Minibinder designs against a DUF3299 domain-containing protein

The target was a DUF3299 domain-containing protein from Planctomycetota.

Target sequence: MVESPVEAPVAEAPAETPPSRLSDQTFDDIKFDIEPDAPFDRSMLTDKVRELDGERIRIRGYILPTAQQRGIKRFVLVRDNQECCFGPGAALYDCILVTMQEGETAEFSVRPVAVEGEFAIDEFVGPDGTTLAIYRLTGEAVE

Starting binder sequence: GEEEEFDEEYSEEFKEIREELKKLYKEFYKKNGIKISEEELEKWVDYVMDIARRMFKNGRANLRNFLKIHRSLLFQ

In silico complex, binder last:
């Protein structure tokens, strides 16, 4: 007796905004002021960084080598292949802990790569209580 | 060509870090059921160390931190 609703999509119009047309960012976009060796505190972050929390971004960097050459699920993306975010003068804002989403992996490359995915402010604390990373990216693609 | 003569001190630390990294990777492979021959492990560790050296200029402390983050990244 009752008909099914109309199947024709009516307003495909301009309402379909890609869920973040992957905003292009650089490591300069996520810098903040912090004294060398100072403990990280969230109040140090800029408004720009806070606005990126939960947003989909595309950012270029280098893959820090890990235990696997292929099938990599977690890695650190670093700003510069000549500095490590964990050495003398290193800054927490120069690295991002990338975890690939379900079903996706990365392959190590010596060349810079672009990683796309959801950015988050998320502290990764080591066993000794040291903050090792403050940025996370859920990797949707690496190119 | 150009030599790594300025890296003599680095060479000693390099050897120490290499052995620690190899040990770390063996722990990871074992924990995750990844099968690798000793020869393949040696080759990959050498490759990773070569890449890491190029990434960490001046960096004995950088190499130690490289190892530190690796441990946390692999096991946390």

All structures and changes in binding were computed, not measured.

The first design made the substitution Phe66→Tyr in binder helix 3, where Phe66 rested on target Leu64. Afterward, the binder was predicted to hold the target about as tightly as the starting design, which remained the current lead. Tyr66 kept that contact and added target Phe86, so the extra hydroxyl seemed tolerated.

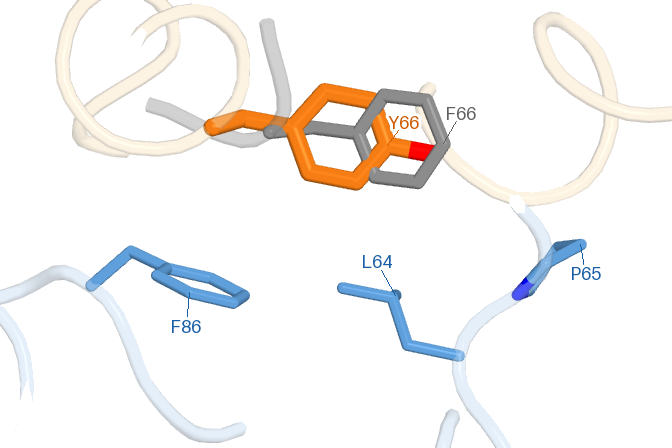
Phe66→Tyr, with the old side chain gray, the new one orange, and target Leu64, Pro65 and Phe86 blue. Only one of the repeated predictions is pictured each time, with dashes for its possible hydrogen bonds; some don't hold up in repeat predictions, and the text doesn't count them.

Leu74→Val shortened a helix 3 side chain lying against target Ala67. Carrying it, the binder formed a weaker predicted interaction than the current lead. Val74 only grazed Ala67, probably lacking leucine's reach.

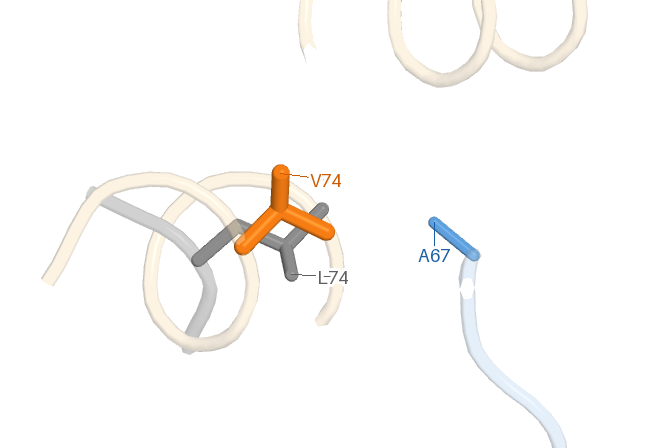
Leu74→Val beside target Ala67.

Gln76→Thr changed the binder's last residue, which touched target Phe124 and hydrogen-bonded to the backbone of target Val125. In predicted binding, this was neither a gain nor a loss, and it was not kept. Thr76 instead made a backbone hydrogen bond to target Arg74, perhaps an even trade.

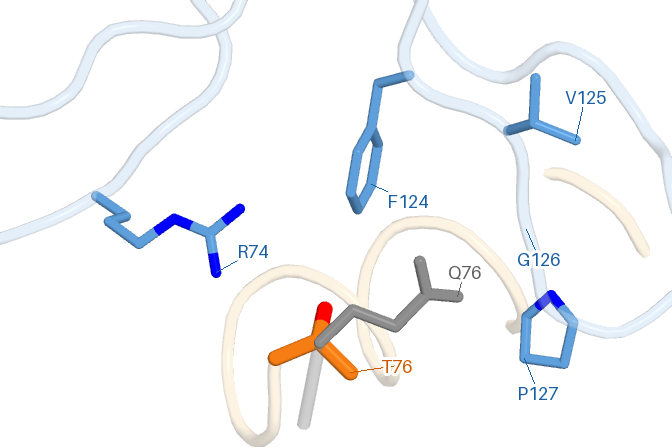
Gln76→Thr with target Arg74, Phe124 and Val125.

Next came Arg54→Lys + Lys68→Ile + Ile69→Phe. Arg54 in helix 2 brushed target Asn81 and Gln82. In helix 3, Lys68 formed a salt bridge with target Asp128, and Ile69 touched target Phe86 and Leu132. Predicted affinity hardly moved, and the current lead stood. Phe69 added target Val76, Phe124 and Ala133, possibly offsetting the salt bridge that Ile68 could not form.

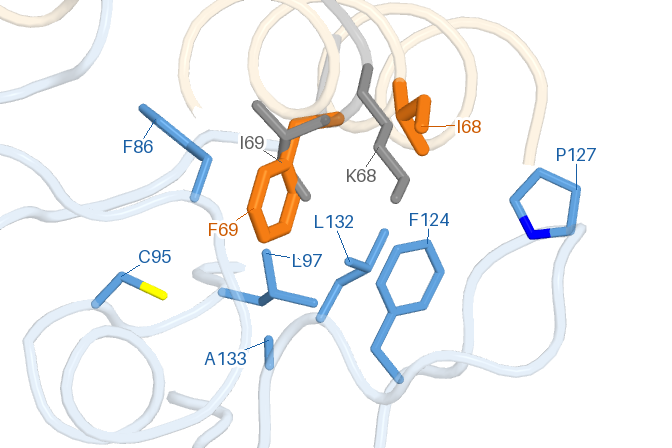
Lys68→Ile + Ile69→Phe with target Phe86, Phe124, Pro127 and Leu132.

Tyr25→Glu replaced a helix 1 ring that covered target Thr66 and Ala67 and hydrogen-bonded to the Thr66 backbone. The modelled binder then held on more loosely than the current lead. Glu25 touched only Ala67, suggesting that a charged side chain was a poor stand-in for the ring.

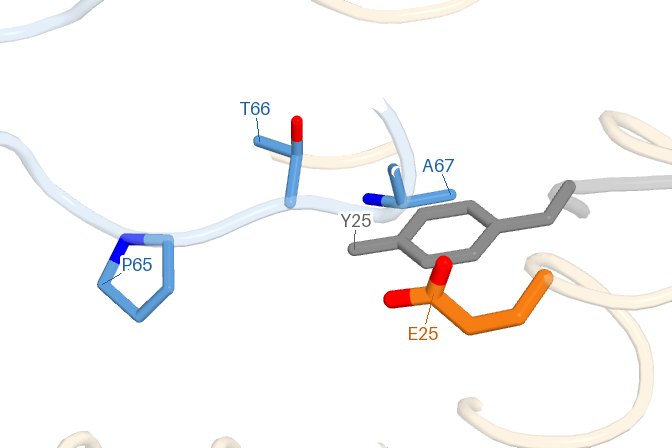
Tyr25→Glu with target Pro65, Thr66 and Ala67.

Tyr25→Phe + Ile51→Trp + Gln76→Asn altered that same ring, the terminal residue on target Phe124, and a helix 2 residue touching target Pro65 and Phe108. The predicted interaction was stronger, and this design became the current lead. Trp51 spread across target Tyr62, Leu64, Pro65 and Val78, Phe25 kept the ring's packing without its hydrogen bond, and Asn76 just brushed target Arg74. Fuller coverage of a hydrophobic patch by tryptophan was a plausible cause, but no substitution was tested alone.

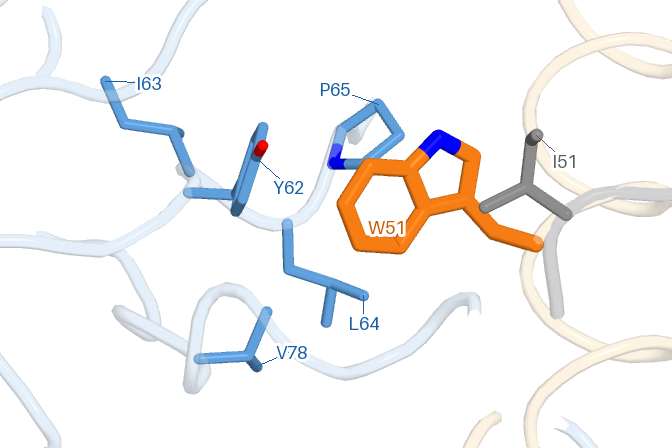
Ile51→Trp with target Tyr62, Leu64, Pro65 and Val78, the old binder overlaid on the new pose.

In Tyr29→Leu + Leu73→Phe + Leu74→Tyr, the original Tyr29 of helix 1 hydrogen-bonded to the backbone of target Ala67. In helix 3, Leu73 lay on target Arg74, Phe75 and Val76, and Leu74 on target Ala67. For predicted binding, this was a step backward. Both new rings made wider contacts, but Leu29 lacked the hydrogen bond, a loss that may have outweighed them.

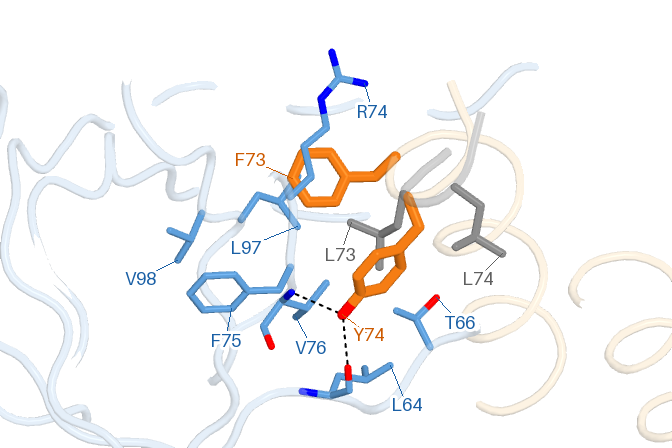
Leu73→Phe + Leu74→Tyr with target Leu64, Arg74, Phe75 and Val76.

Phe25→Ile + Asn58→Ala + Ile69→Leu spanned all three helices. Phe25 covered target Thr66 and Ala67, Asn58 hydrogen-bonded to the backbone of target Gln82, and Ile69 touched target Leu132. Computed affinity fell sharply. Although Leu69 added target Val76 and Phe86, Ile25 lost Thr66 and Ala58 made no lasting contact. Either loss could have contributed.

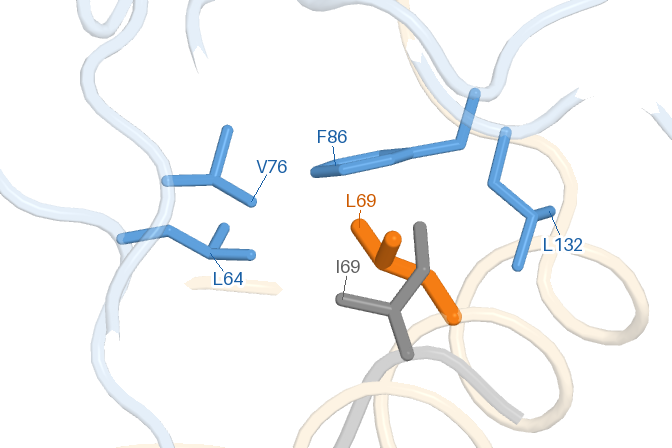
Ile69→Leu with target Val76, Phe86 and Leu132.

Phe25→Leu + Met55→Ile + Ile69→Val revisited the residues on target Thr66 and Leu132, along with Met55 of helix 2, which touched target Leu64. The binder was predicted to hold on far more loosely than the current lead. Leu25 lost Thr66, Ile55 moved to target Cys84, and Val69 added target Phe86. Binder Trp51 also lost target Tyr62 and Val78, so poorer central packing may have compounded the missing ring.

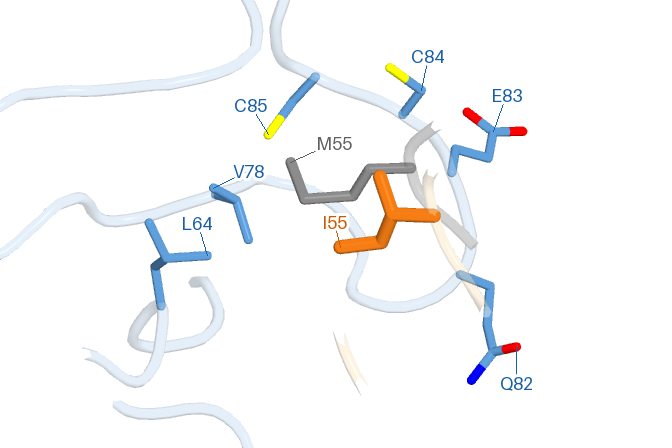
Met55→Ile with target Leu64, Val78 and Cys84.

Phe28→Trp enlarged a helix 1 ring lying on target Ala67 and Gln68. Carrying it, the binder formed a stronger predicted interaction and became the current lead. Trp28 had the same partners, so the contacts did not explain the gain, though a broader ring might cover them better.

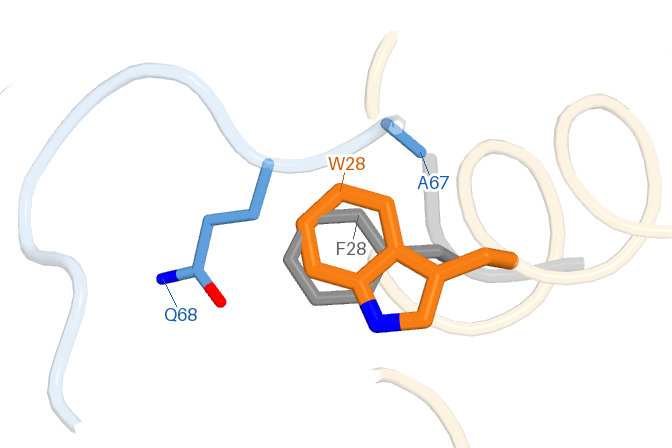
Phe28→Trp with target Ala67 and Gln68.

Tyr29→Glu replaced the helix 1 residue bonded to the backbone of target Ala67. In predicted binding, it was a step back from the current lead. Glu29 found no stable partner, probably because a carboxylate offers neither a ring for packing nor a hydrogen-bond donor.

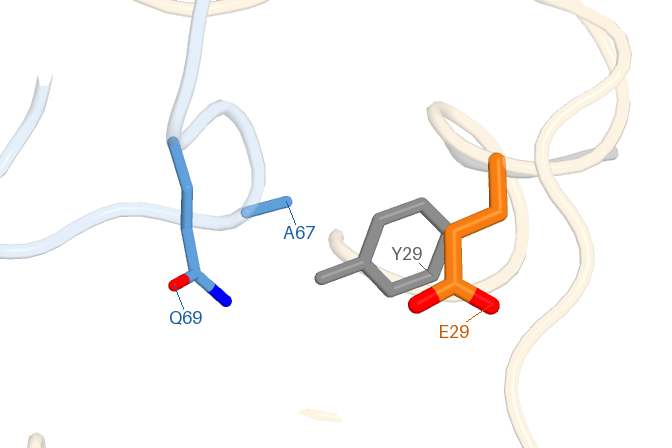
Tyr29→Glu with target Ala67 and Gln69.

Trp51→Leu + Arg60→Trp + Leu73→Gly followed. Trp51 covered target Leu64, Pro65 and Val78, the binder's loop residue Arg60 skimmed target Cys84, and Leu73 lay along target Arg74 to Val76. Predicted affinity dropped steeply. The binder shifted position, with Leu51 touching only target Phe108, Trp60 disengaged and Gly73 scarcely reaching target Phe124. Shrinking two hydrophobic anchors together was the likely cause.

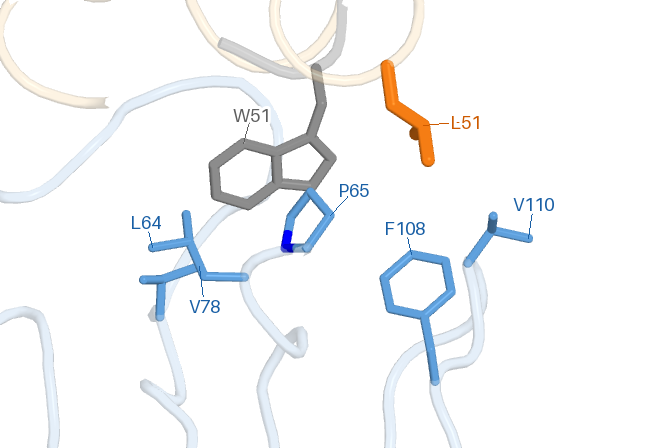
Trp51→Leu with target Leu64, Pro65, Val78 and Phe108.

Before Tyr47→Phe + Asn62→Lys + Ile69→Phe, Tyr47 of helix 2 touched target Pro65 and Phe108, loop residue Asn62 skirted the target loop around Gly87, and Ile69 met target Val76, Phe86 and Leu132. Afterward, the modelled hold was looser than the current lead's. Phe47 added target Val110 and Phe69 added target Phe124, while Lys62 had no steady partner. Binder Asn65 and Lys68 both lost target Leu132, which may have cost more than the rings gained.

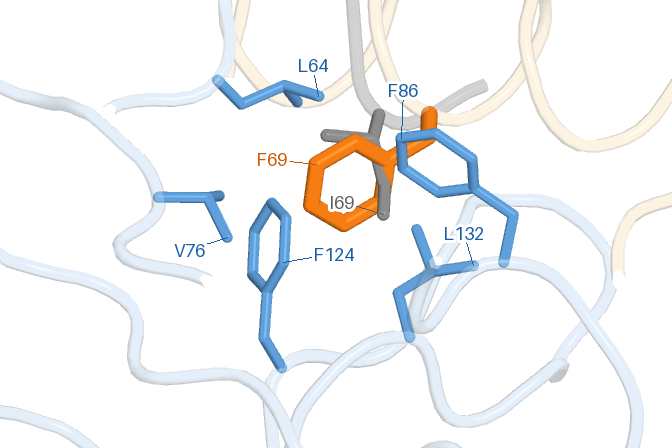
Ile69→Phe with target Val76, Phe86, Phe124 and Leu132.

Val48→Pro changed a helix 2 residue seated on target Pro65. The computed interaction was far weaker than the current lead's. Pro48 kept that contact, but binder Trp44 lost target Pro65, Phe108 and its hydrogen bond to target Thr66. Proline, lacking a backbone NH, probably distorted the helix.

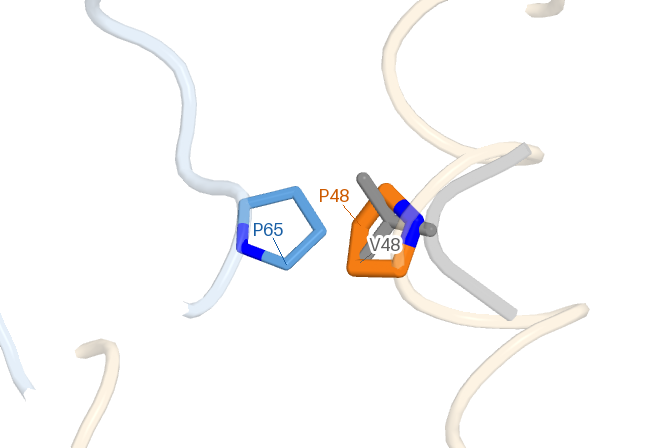
Val48→Pro beside target Pro65.

Phe25→His + Trp44→Arg + Arg60→Ala replaced the ring over target Thr66, the helix 2 tryptophan on target Pro65, Gln69 and Phe108, and the loop residue near target Cys84. In predicted binding, it was a setback. His25 lost Thr66, Arg44 kept the bond to the Thr66 backbone but lost Pro65, and Ala60 made no lasting contact. More polar side chains seemed ill suited to covering this target loop.

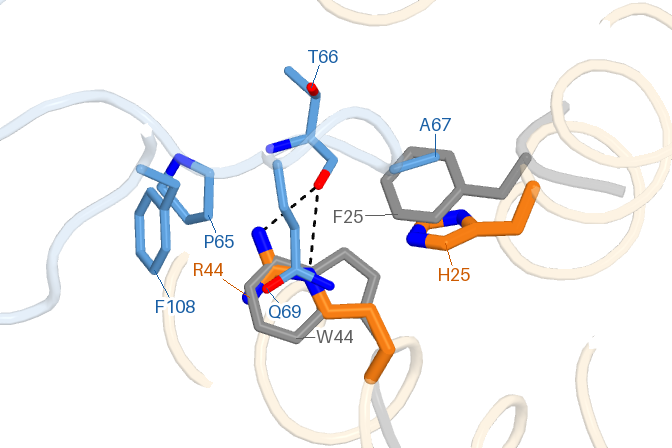
Phe25→His + Trp44→Arg with target Pro65, Thr66, Ala67 and Phe108.

Asn58→Asp + Ala61→Lys + Asn62→Lys put charges in and near the binder loop before helix 3. Asn58 had bonded to the backbone of target Gln82, while the other two grazed target Cys84. Expected affinity moved downward. Lys62 settled on target Gly87 and Pro88, but Asp58 and Lys61 had no stable contacts. Aspartate's inability to donate asparagine's hydrogen bond may have mattered.

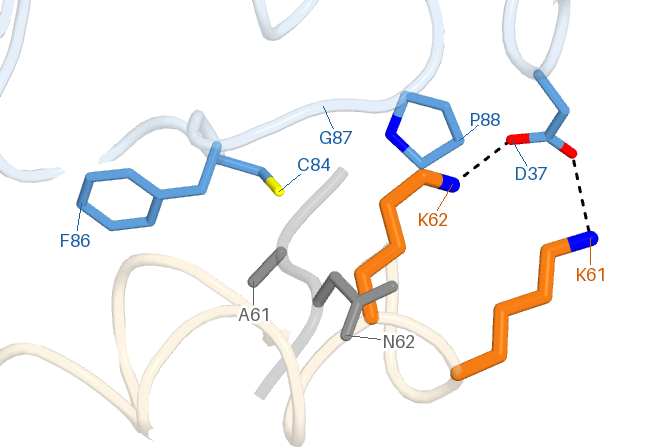
Ala61→Lys + Asn62→Lys with target Cys84, Gly87 and Pro88.

Ser72→Tyr enlarged a helix 3 residue touching target Phe124. The binder was predicted to hold on about as tightly as the current lead, which stayed in place. Tyr72 hydrogen-bonded to target Arg74 and reached target Leu97, and the contacts did not show why this brought no gain.

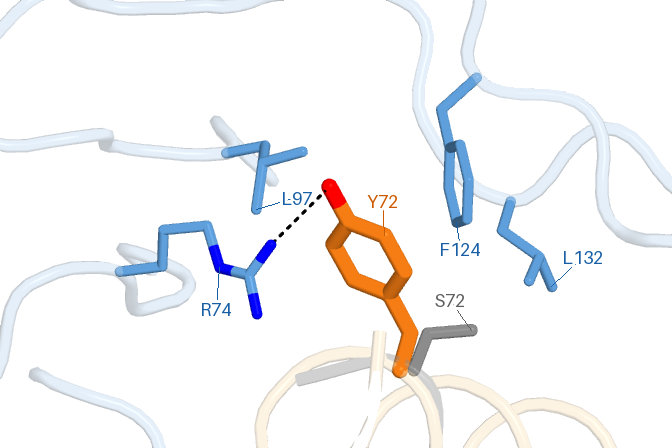
Ser72→Tyr with target Arg74, Leu97 and Phe124.

Tyr29→Glu + Val48→Asp + Arg54→Leu changed residues that respectively bonded to target Ala67, sat on target Pro65 and brushed target Gln82. The predicted interaction was far weaker than the current lead's. The binder could not be placed reliably, leaving its contacts unknown. Glu29 had already been unfavorable alone, and a charge facing the nonpolar Pro65 probably added to the damage.

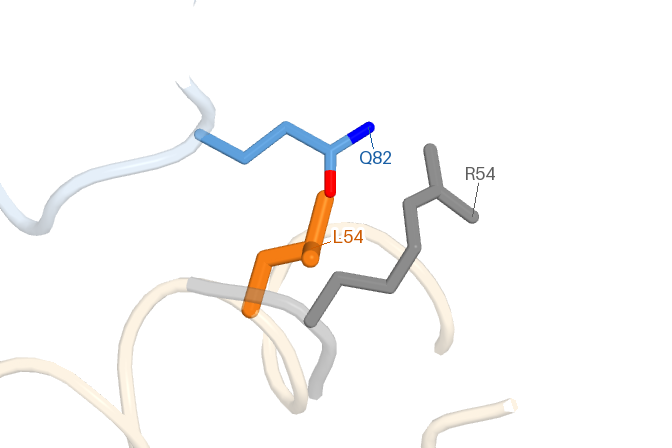
Arg54→Leu near target Gln82, the variant overlaid on the earlier design's pose.

The best design overall carried Tyr25→Phe + Phe28→Trp + Ile51→Trp + Gln76→Asn. It was predicted to bind far better than the starting design, with a confidently modelled interface.

Final binder sequence: GEEEEFDEEYSEEFKEIREELKKLFKEWYKKNGIKISEEELEKWVDYVMDWARRMFKNGRANLRNFLKIHRSLLFN

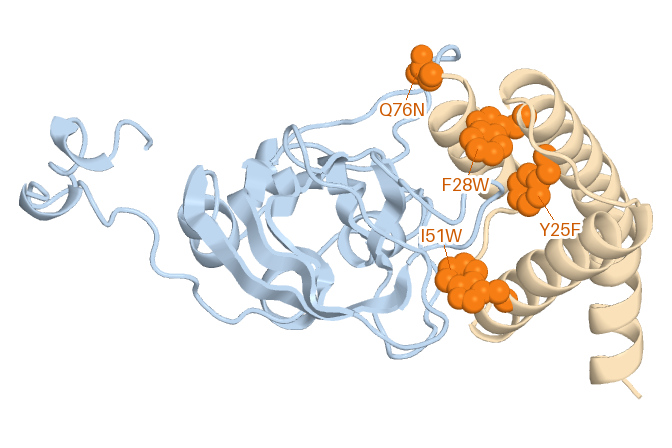
The final complex, with the target pale blue, the binder pale orange and the substituted side chains as orange spheres.

The predictions favored aromatic cover for the target loop from Leu64 to Gln69: Phe or Tyr at binder position 25, Trp at 28 and 51, and Tyr29 and Trp44 hydrogen-bonding to the loop's backbone. Binder Tyr47 and Val48 completed the packing around target Pro65. Binder Ile69, Leu73 and Leu74 supplied hydrophobic contacts from helix 3, while Asn58 and Lys68 made polar links to target Gln82 and Asp128. Binder positions 66, 72 and 76 tolerated the changes tried.

The predictions disfavored glutamate at binder position 25 or 29, proline at 48 and valine at 74. Combined substitutions also argued, less directly, against aliphatic residues or histidine at 25, charge at 44 or 48, losing Asn58, and shrinking residues 51 and 73. Extra contacts alone did not ensure better predicted binding.